# Mutating an antibody against the rhodanese domain of dual specificity protein phosphatase 2

On one face of the rhodanese domain of human dual specificity protein phosphatase 2, helices bring leucine, valine and alanine side chains together into a hydrophobic patch. A strand runs beside it with backbone available for hydrogen bonding, and a serine, a glutamate and an arginine sit nearby. This was the surface covered by the antibody Fv described here. All structures and binding effects below came from computation, and none was measured.

Target sequence: EAERTLLLDCRPFLAFCRRHVRAARPVPWNALLRRRARGPPAAVLACLLPDRALRTRLVRGELARAVVLDEGSASVAELRPDSPAHVLLAALLHETRAGPTAVYFLRGGFDGFQGCCPDLCS

Starting antibody: VH: QVQLVQSGAEVKKPGASVKVSCKASGYTFTYDLMHWVRQAPGQGLEWVGWISWRSGKPFYAQKFRGRVTMTRDTSISTAYMELSRLRSDDTAVYYCARDDDSYKDDALAYWGRGTLVTVSS VL: QAVLTQPPSVSGAPGQRVTISCTGSSSKDGLYLNVHWYQQLPGTAPKLLIYGDDERPSGVPDRFSGSKSGTSASLAITGLQAEDEADYYCQSFDLGNKTYVFGGGTQLTVL

Computed backbone of the complex, before any changes:
């Protein structure tokens, strides 16, 4: 079901506000959250995805897909371990591992998406 | 269309080095990783590492760090893998492989035919 | 070290359905992304068969399908044919160790 896709934008909030993929949700990231991002995966996910109802749907396996993007990384292999995209992917994979939700990284990030699909950005 | 053409088979003695090449055609290399994967006779696939076409920076599996060097020459669309201080258990077919921008994941969509490296005394 | 475990061999008669499992042996320590599957016919290079757990590249028959549940992925082949006799490998990316990991491989024999 297409409505069951969660798209998570790890770019800085101001970049998100200037332009973003339609229906994407911004992921909060700052020095305080970076320190909290060292905790248990469930706590990390609560920090990065504060909408409790959405997080509950995700953990229960009620979403088909969660897709993480950043500015323009070409491959998940190139993500720094302390980057928000890496931290979020790790928390998502851990918290959804028992269920059917697929976790993806958008290759090329917002820059790639905007180049190929500008009409789907707002 | 995408083709990965590898250099020919090599026979080496223990202690020597080997450099295998992989020439790519039919594709632009701006954002891809070129992987190297080996397979000893009768054995499974073993990932050796990758090199970024964009940056030229490699990343090696821990087992091979210190003995493997990966480079690329964008002007001739060729990637290289050099393995030094060869041992008999390095005998294997060495494949280059790469992902495809048209897939959402980093699956290895394209493979060379492989280069047999035989290390014997 | 991260490990993906596959059965060493499976067999089936023509027309039958077989499945090949792929399980992370240290799933608590490894954070695997999606699972990909490769077919390796005798004497040839591997060929991408399934990517992203369940997607088929263009040209792969729909009798090949992939699925994932929890820490276990599965490749299913229905309507088994003689040309399906090959080695099959699963592969994933271990996010925590930034390592590409192949399963040990499964030899499929068509009886």
């Amino acid at each position: 079901e297409a409505e069951r896709t969660l798209l998570l934008d790890c770019r800085p909030f101001l970049a998100f506000c200037r332009r973003h993929v339609r229906a994407a949700r911004p992921v909060p990231w700052n020095a305080l959250l970076r320190r909290r991002a060292r905790g248990p995966p469930a706590a990390v996910l609560a920090c990065l995805l504060p909408d409790r109802a959405l997080r509950t749907r995700l953990v229960r396996g009620e979403l088909a897909r969660a897709v993480v993007l950043d500015e323009g990384s070409a491959s998940v292999a190139e993500l720094r371990p302390d980057s928000p995209a890496h931290v979020l992917l790790a928390a998502l994979l851990h918290e959804t591992r028992a269920g059917p939700t697929a976790v993806y990284f958008l290759r090329g990030g917002f820059d790639g998406f905007q180049g190929c699909c500008p009409d789907l950005c707002s | 269309q995408v083709q990965l053409v590898q250099s020919g088979a090599e026979v080496k003695k223990p202690g020597a080095s080997v450099k295998v090449s992989c020439k790519a055609s039919g594709y632009t290399f701006t954002y891809d990783l070129m992987h190297w994967v080996r397979q000893a006779p009768g054995q499974g696939l073993e990932w050796v590492g990758w090199i970024s076409w964009r940056s030229g920076k490699p990343f090696y599996a821990q087992k091979f760090r210190g003995r493997v060097t990966m480079t690329r020459d964008t002007s001739i669309s060729t990637a290289y893998m050099e393995l030094s201080r060869l041992r008999s258990d390095d005998t294997a077919v060495y494949y280059c492989a790469r992902d495809d921008d048209s897939y959402k994941d980093d699956a290895l969509a394209y493979w060379g035919r492989g280069t047999l490296v035989t290390v014997s005394s | 070290q991260a490990v993906l475990t596959q059965p060493p061999s499976v067999s089936g008669a023509p027309g039958q359905r077989v499945t090949i499992s792929c399980t992370g042996s240290s799933s608590k320590d490894g954070l695997y992304l999606n699972v990909h599957w490769y077919q390796q016919l005798p004497g040839t290079a591997p060929k991408l068969l399934i990517y992203g757990d369940d997607e088929r590249p263009s040209g792969v028959p729909d009798r090949f399908s992939g699925s994932k549940s929890g820490t276990s992925a599965s490749l299913a082949i229905t309507g088994l044919q003689a040309e399906d006799e090959a080695d099959y490998y699963c592969q994933s990316f271990d996010l925590g160790n930034k390592t590409y990991v192949f399963g040990g491989g499964t030899q499929l024999t068509v009886l």

Antibody residues are marked VH or VL, and unmarked residues belong to the target. Numbering runs sequentially along each chain rather than following an antibody scheme.

At the start, VL Leu31, VL Leu33, VL Phe93 and VL Leu95 covered the helical patch, which includes Val76, Ala77, Leu89, Ala90 and Leu93. VL Asn34 reached the strand at Val103, while VH Asp99 formed a salt bridge with Arg107. A script chose the mutations and applied them to the working design, meaning the best one found up to that point.

## VH Asp100→Glu

Compared with the starting antibody, VH Asp100→Glu produced looser predicted binding. The aspartate, in CDR-H3, had only grazed Arg107. Glutamate keeps the charge and adds a methylene group, but the mutant could not be placed reliably on the target, so its contacts offered no explanation. The aspartate stayed.

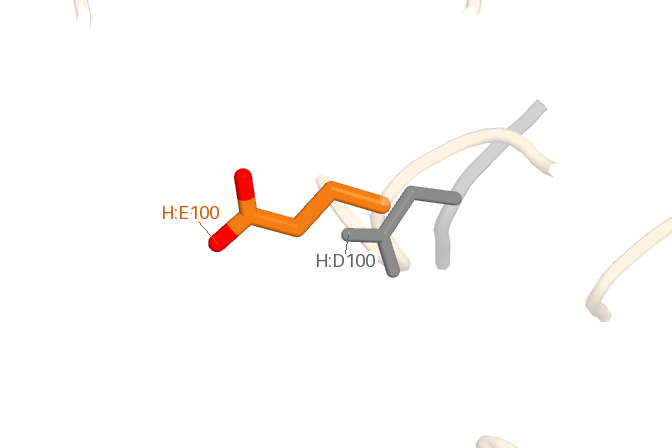
VH Asp100→Glu, with no target residue near enough to draw; in the close-ups, old side chains are gray, new ones orange and target residues blue. Dashes in these pictures mark polar contacts in a single prediction; the discussion ignores those that don't recur across predictions.

## VL Glu55→Gln + VL Phe93→Tyr

For the VL Glu55→Gln + VL Phe93→Tyr mutant, binding was expected to be stronger than the working design's. In CDR-L3, the tyrosine lay against Val76 and Ala77 just as the phenylalanine had, adding a hydroxyl to the same ring. VL position 55, in CDR-L2, lost a negative charge but made no lasting contact in either form. The contacts did not reveal which mutation helped, and both were carried forward.

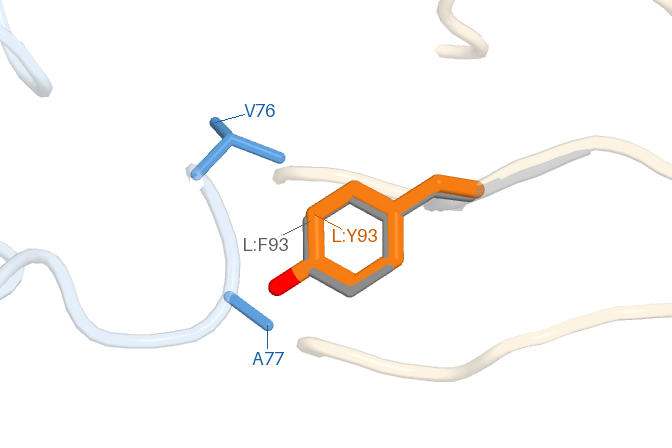
VL Phe93→Tyr beside target Val76 and Ala77.

## VH Pro58→Ala

Under VH Pro58→Ala, predicted affinity held steady. Neither side chain at this CDR-H2 position engaged the target consistently. Elsewhere, VH Asp105 replaced VH Asp99 in packing against Arg107, VH Leu33 left Ser75, and VL Asn34 lost its hydrogen bond to the Val103 backbone. The reshuffle brought no net benefit, so the proline remained.

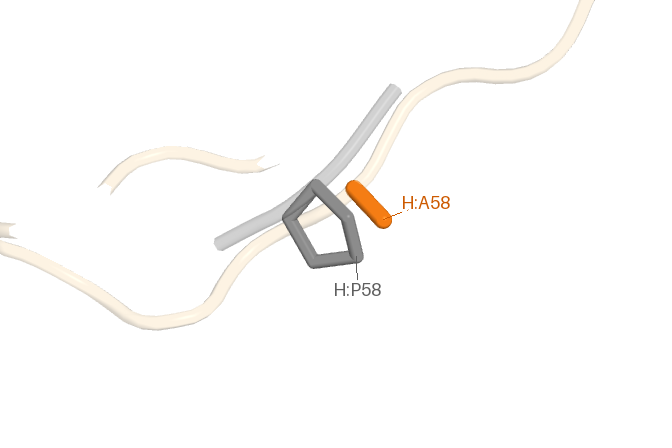
VH Pro58→Ala, with no target residue within drawing range.

## VL Asp29→Asn + VL Asn97→Gly

When VL Asp29→Asn + VL Asn97→Gly was applied, the modelled hold on the target weakened. These positions, in CDR-L1 and CDR-L3, had no stable target contact before or after. However, VL Leu95 came away from Leu93, even as VH Trp50 gained contact with Glu78 and VH Tyr103 with Leu106. A flexible glycine may have unsettled CDR-L3, though neither mutation was tested alone. The pair was dropped.

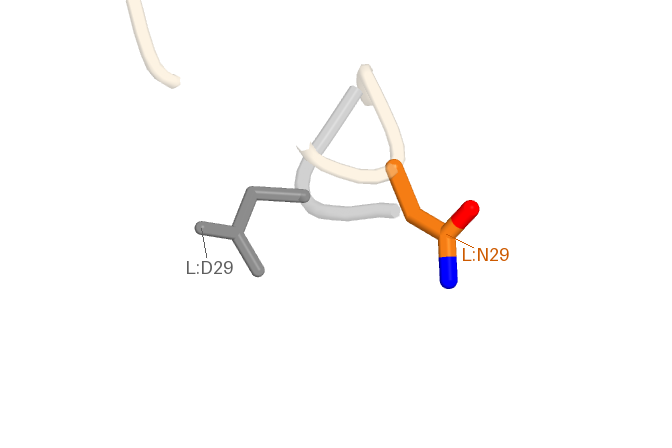
VL Asp29→Asn, with no target residue close enough to show.

## VH Asp32→Arg + VL Tyr93→Phe

Computationally, the antibody carrying VH Asp32→Arg + VL Tyr93→Phe bound less well than the working design. In CDR-H1, VH Asp32 had rested on Ala74, close to the similarly charged Glu78. Arginine gave up that packing and sat near Arg107, exchanging one potential repulsion for another.

The restored VL phenylalanine still covered Val76 and Ala77. VH Tyr103 picked up Arg107 and Gly108, while VL Asn34 lost its bond to Val103. Either mutation could have contributed to the decline, and neither was kept.

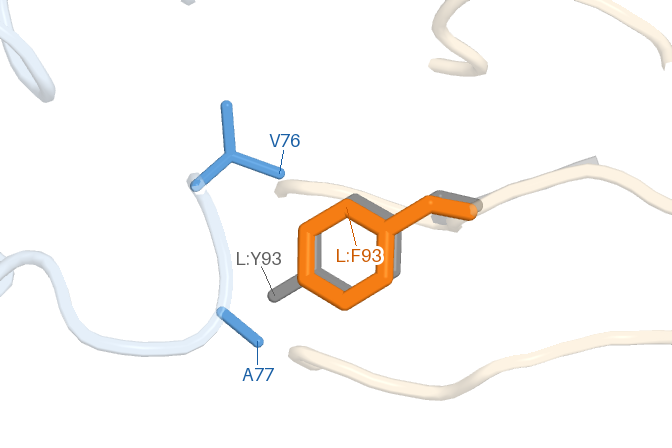
VL Tyr93→Phe next to target Val76 and Ala77.

## VL Leu33→Met + VL Tyr93→Trp

Relative to the working design, VL Leu33→Met + VL Tyr93→Trp produced far looser predicted binding. Both original side chains had met Val76, with the CDR-L1 leucine also reaching Leu93 and the tyrosine reaching Ala77. The mutant had no trustworthy bound arrangement from which to read new contacts. A longer methionine and a bulkier tryptophan may have fitted this patch poorly despite being hydrophobic, but their effects could not be separated. Both were discarded.

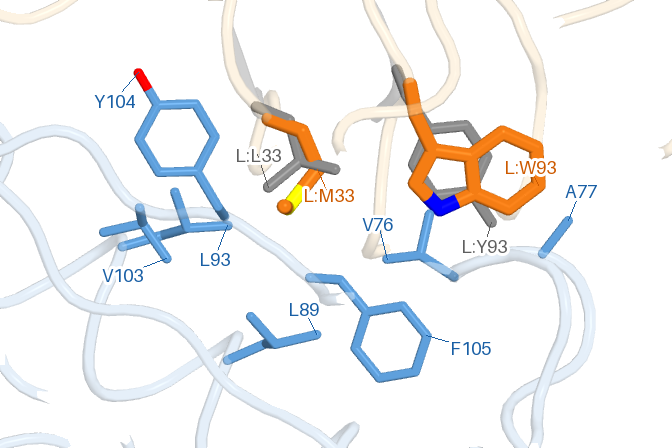
VL Leu33→Met + VL Tyr93→Trp among target residues including Val76, Ala77, Leu89 and Leu93.

## VL Asn34→His

With VL Asn34→His, predicted affinity went up slightly. Like the asparagine, this CDR-L1 histidine hydrogen-bonded to the Val103 backbone and leaned on Tyr104. Elsewhere, VH Trp50 gained contact with Glu78. An imidazole can donate a hydrogen bond while offering a flat ring for packing, which may suit a strand bearing a tyrosine. The histidine joined the working design.

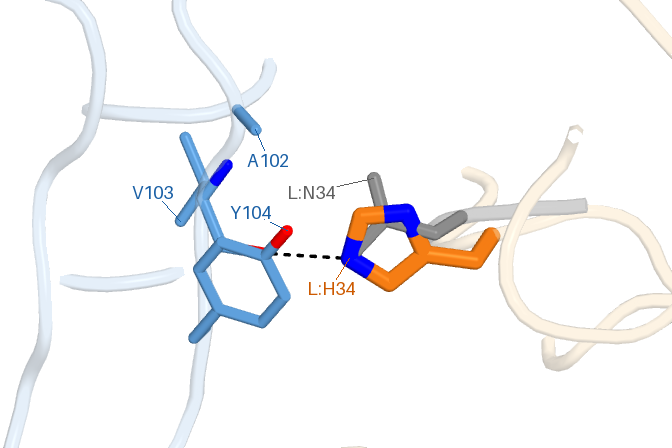
VL Asn34→His alongside target Ala102, Val103 and Tyr104.

## VL Lys98→Arg

For the VL Lys98→Arg mutant, the expectation was stronger binding than the working design's. The CDR-L3 lysine had hydrogen-bonded to the backbone of Ala77 and Leu79 and touched Pro81. Arginine retained only the Pro81 contact. Its flat guanidinium group can lie against a proline ring, but the contacts alone did not account for a gain. The arginine was carried forward.

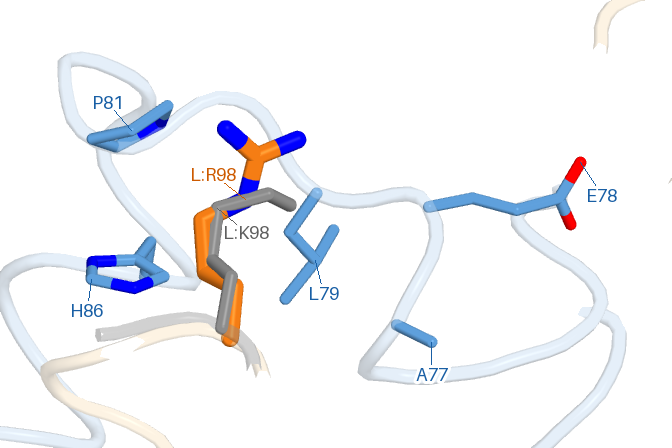
VL Lys98→Arg with target Ala77, Glu78, Leu79, Pro81 and His86.

## VH Ser102→Glu + VH Lys104→Pro

When VH Ser102→Glu + VH Lys104→Pro was applied, binding was predicted to remain about the same. Both CDR-H3 positions were peripheral. The glutamate brushed Arg107 where the serine had made no regular contact, and the proline skimmed Phe105 and Arg107 as the lysine had.

Hydrogen bonds appeared between VH Ser52 and Glu78, VH Arg54 and Gly72, and VH Asp101 and Arg107, while VH Tyr31 left Ala74. With no overall gain, the pair was set aside.

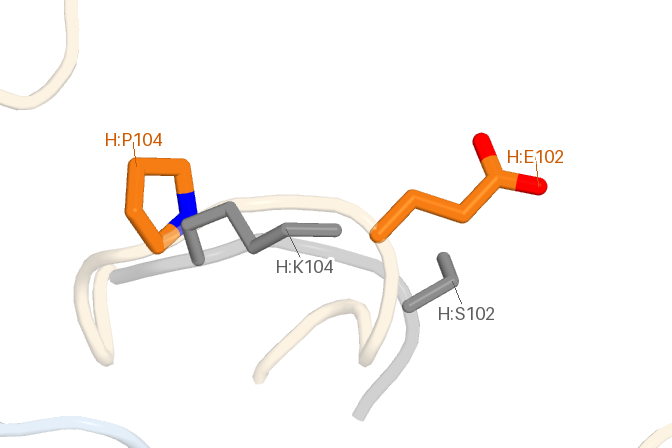
VH Ser102→Glu + VH Lys104→Pro, with no target residue near enough to appear.

## VL Gly96→Ser

In the calculations, the VL Gly96→Ser mutant bound comparably to the working design. Although next to VL Leu95 in CDR-L3, neither glycine nor serine settled against the target. VL Arg98 gained a hydrogen bond to the Leu79 backbone, and VH Tyr31 lost contact with Ala74. The small side chain seemed tolerated, but the glycine stayed.

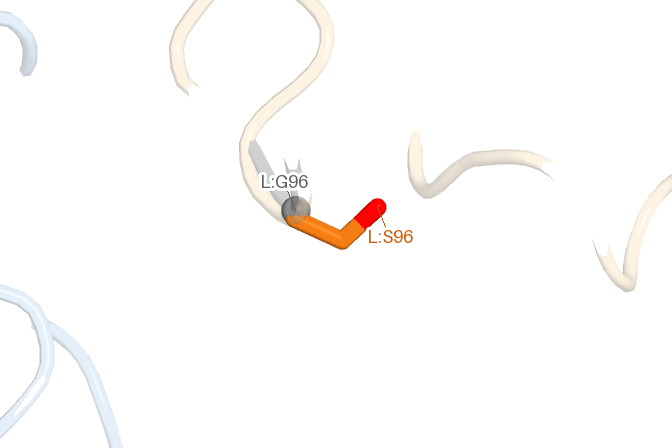
VL Gly96→Ser, with no target residue in drawing range.

## VH Asp106→Thr + VL Asp54→Asn

Against the working design, VH Asp106→Thr + VL Asp54→Asn produced slightly tighter predicted binding. Each mutation removed a negative charge. In CDR-H3, the aspartate had lightly touched Ser75, Val76 and Arg107, whereas the threonine grazed only Val76. The CDR-L2 position had no persistent contact either way.

The clearer change was at neighboring VH Asp105, which lost its backbone hydrogen bond to Arg107, nestled against Ser75, and hydrogen-bonded to that serine and the Val76 backbone. VH Leu33 meanwhile left Ser75. This repositioning may explain the small gain, although neither mutation could be credited alone. Both were kept.

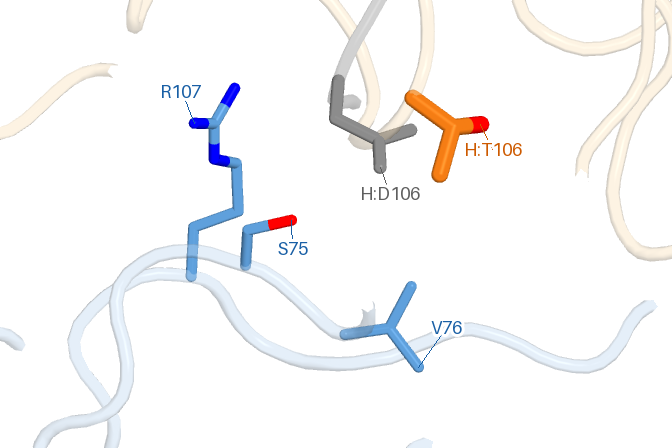
VH Asp106→Thr near target Ser75, Val76 and Arg107.

## VH Asp105→Lys

For VH Asp105→Lys, binding was expected to be far weaker than the working design's. The lysine still lay against Arg107, but the aspartate's hydrogen bonds to Ser75 and Val76 were gone, as was the backbone bond from VH Asp100 to Arg107. New contacts from VH Tyr31 to Arg107 and Gly108 did not compensate.

A carboxylate can accept hydrogen bonds from a hydroxyl and a backbone NH. Lysine's side chain cannot, and it also brings positive charge toward Arg107, so both differences probably mattered. The aspartate was retained.

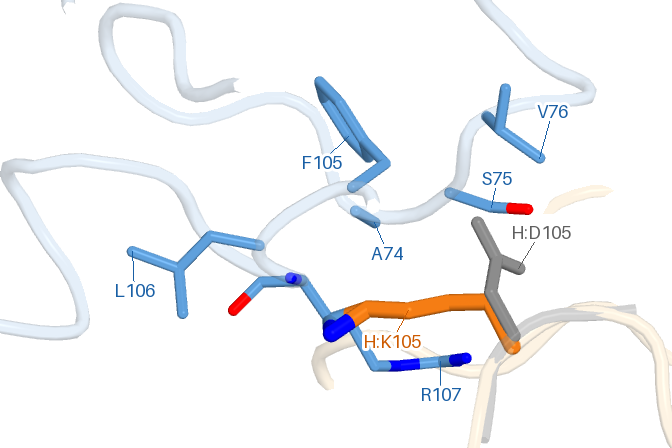
VH Asp105→Lys among target residues including Ser75, Val76 and Arg107.

## VL Tyr100→Met

Under VL Tyr100→Met, computed affinity stayed about level. The CDR-L3 tyrosine had rested on Ala77, while methionine found no consistent partner. Elsewhere, VH Arg54 gained a salt bridge with Glu78. Either the tyrosine's contact contributed little or the new bridge offset its loss. The mutation was not adopted.

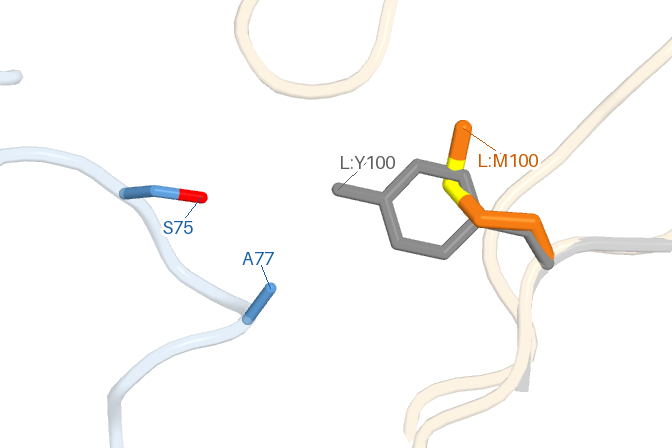
VL Tyr100→Met beside target Ser75 and Ala77.

## VL Arg98→Lys

When VL Arg98→Lys was applied, modelled binding was essentially unchanged. Lysine kept the Pro81 contact and recovered its hydrogen bonds to the Ala77 and Leu79 backbone. VH Tyr31 also engaged Arg107 and Gly108, and VL Gly70 formed a backbone hydrogen bond with Arg97. Reversing an earlier improvement thus cost little, suggesting that arginine's advantage depended on the surrounding sequence or was not robust. The working design kept arginine.

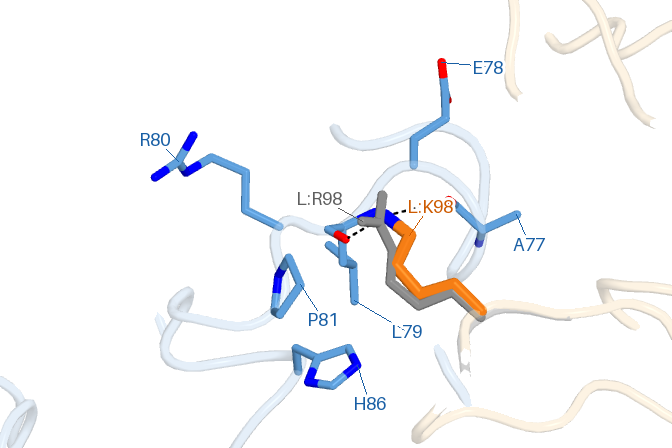
VL Arg98→Lys with target residues including Ala77, Leu79 and Pro81.

## The resulting antibody

The best design combined VH Asp106→Thr + VL Asn34→His + VL Asp54→Asn + VL Glu55→Gln + VL Phe93→Tyr + VL Lys98→Arg. Its predicted binding was far better than the starting antibody's, although the interface was modelled with only moderate confidence.

Final antibody: VH: QVQLVQSGAEVKKPGASVKVSCKASGYTFTYDLMHWVRQAPGQGLEWVGWISWRSGKPFYAQKFRGRVTMTRDTSISTAYMELSRLRSDDTAVYYCARDDDSYKDTALAYWGRGTLVTVSS VL: QAVLTQPPSVSGAPGQRVTISCTGSSSKDGLYLHVHWYQQLPGTAPKLLIYGDNQRPSGVPDRFSGSKSGTSASLAITGLQAEDEADYYCQSYDLGNRTYVFGGGTQLTVL

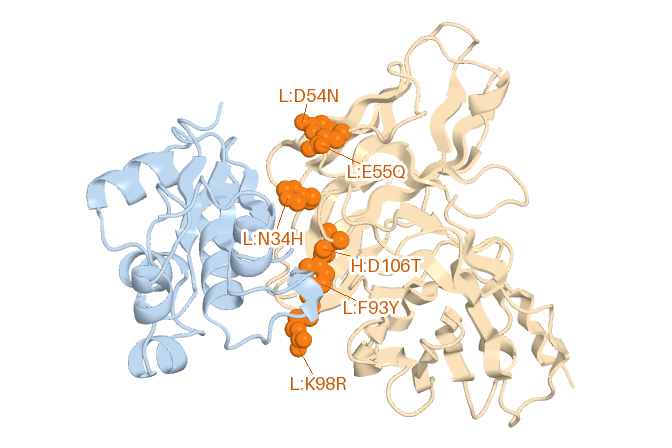
The whole final complex, with the target pale blue, the antibody pale orange and side chains that differ from the start as orange spheres.

## What this target wants from a binder

The predictions favored hydrophobic cover over the helices: VL Leu31 on Ala90 and His94, VL Leu33 on Val76 and Leu93, VL Tyr93 on Val76 and Ala77, and VL Leu95 across His86, Leu89, Ala90 and Leu93. VH Tyr31 and VH Trp50 added aromatic packing at Ala74 and Ala77.

Around that patch, they favored specific polar partners. The clearest was a short, acidic hydrogen-bond acceptor at VH position 105, facing Ser75 and Val76, with VH Asp99 and the VH Asp100 backbone holding Arg107. At VL position 34, histidine served the Val103 backbone and Tyr104 slightly better than asparagine. VL position 98 accommodated either long, basic side chain beside Pro81, and VL position 100 tolerated methionine in place of tyrosine.

The predictions argued most strongly against lysine at VH position 105 and against methionine and tryptophan together at VL positions 33 and 93. They also disfavored lengthening VH Asp100. Less certainly, since the evidence came from paired mutations, they discouraged putting an arginine near Arg107 or altering VL Asp29 and VL Asn97 in the loops that cover the helices.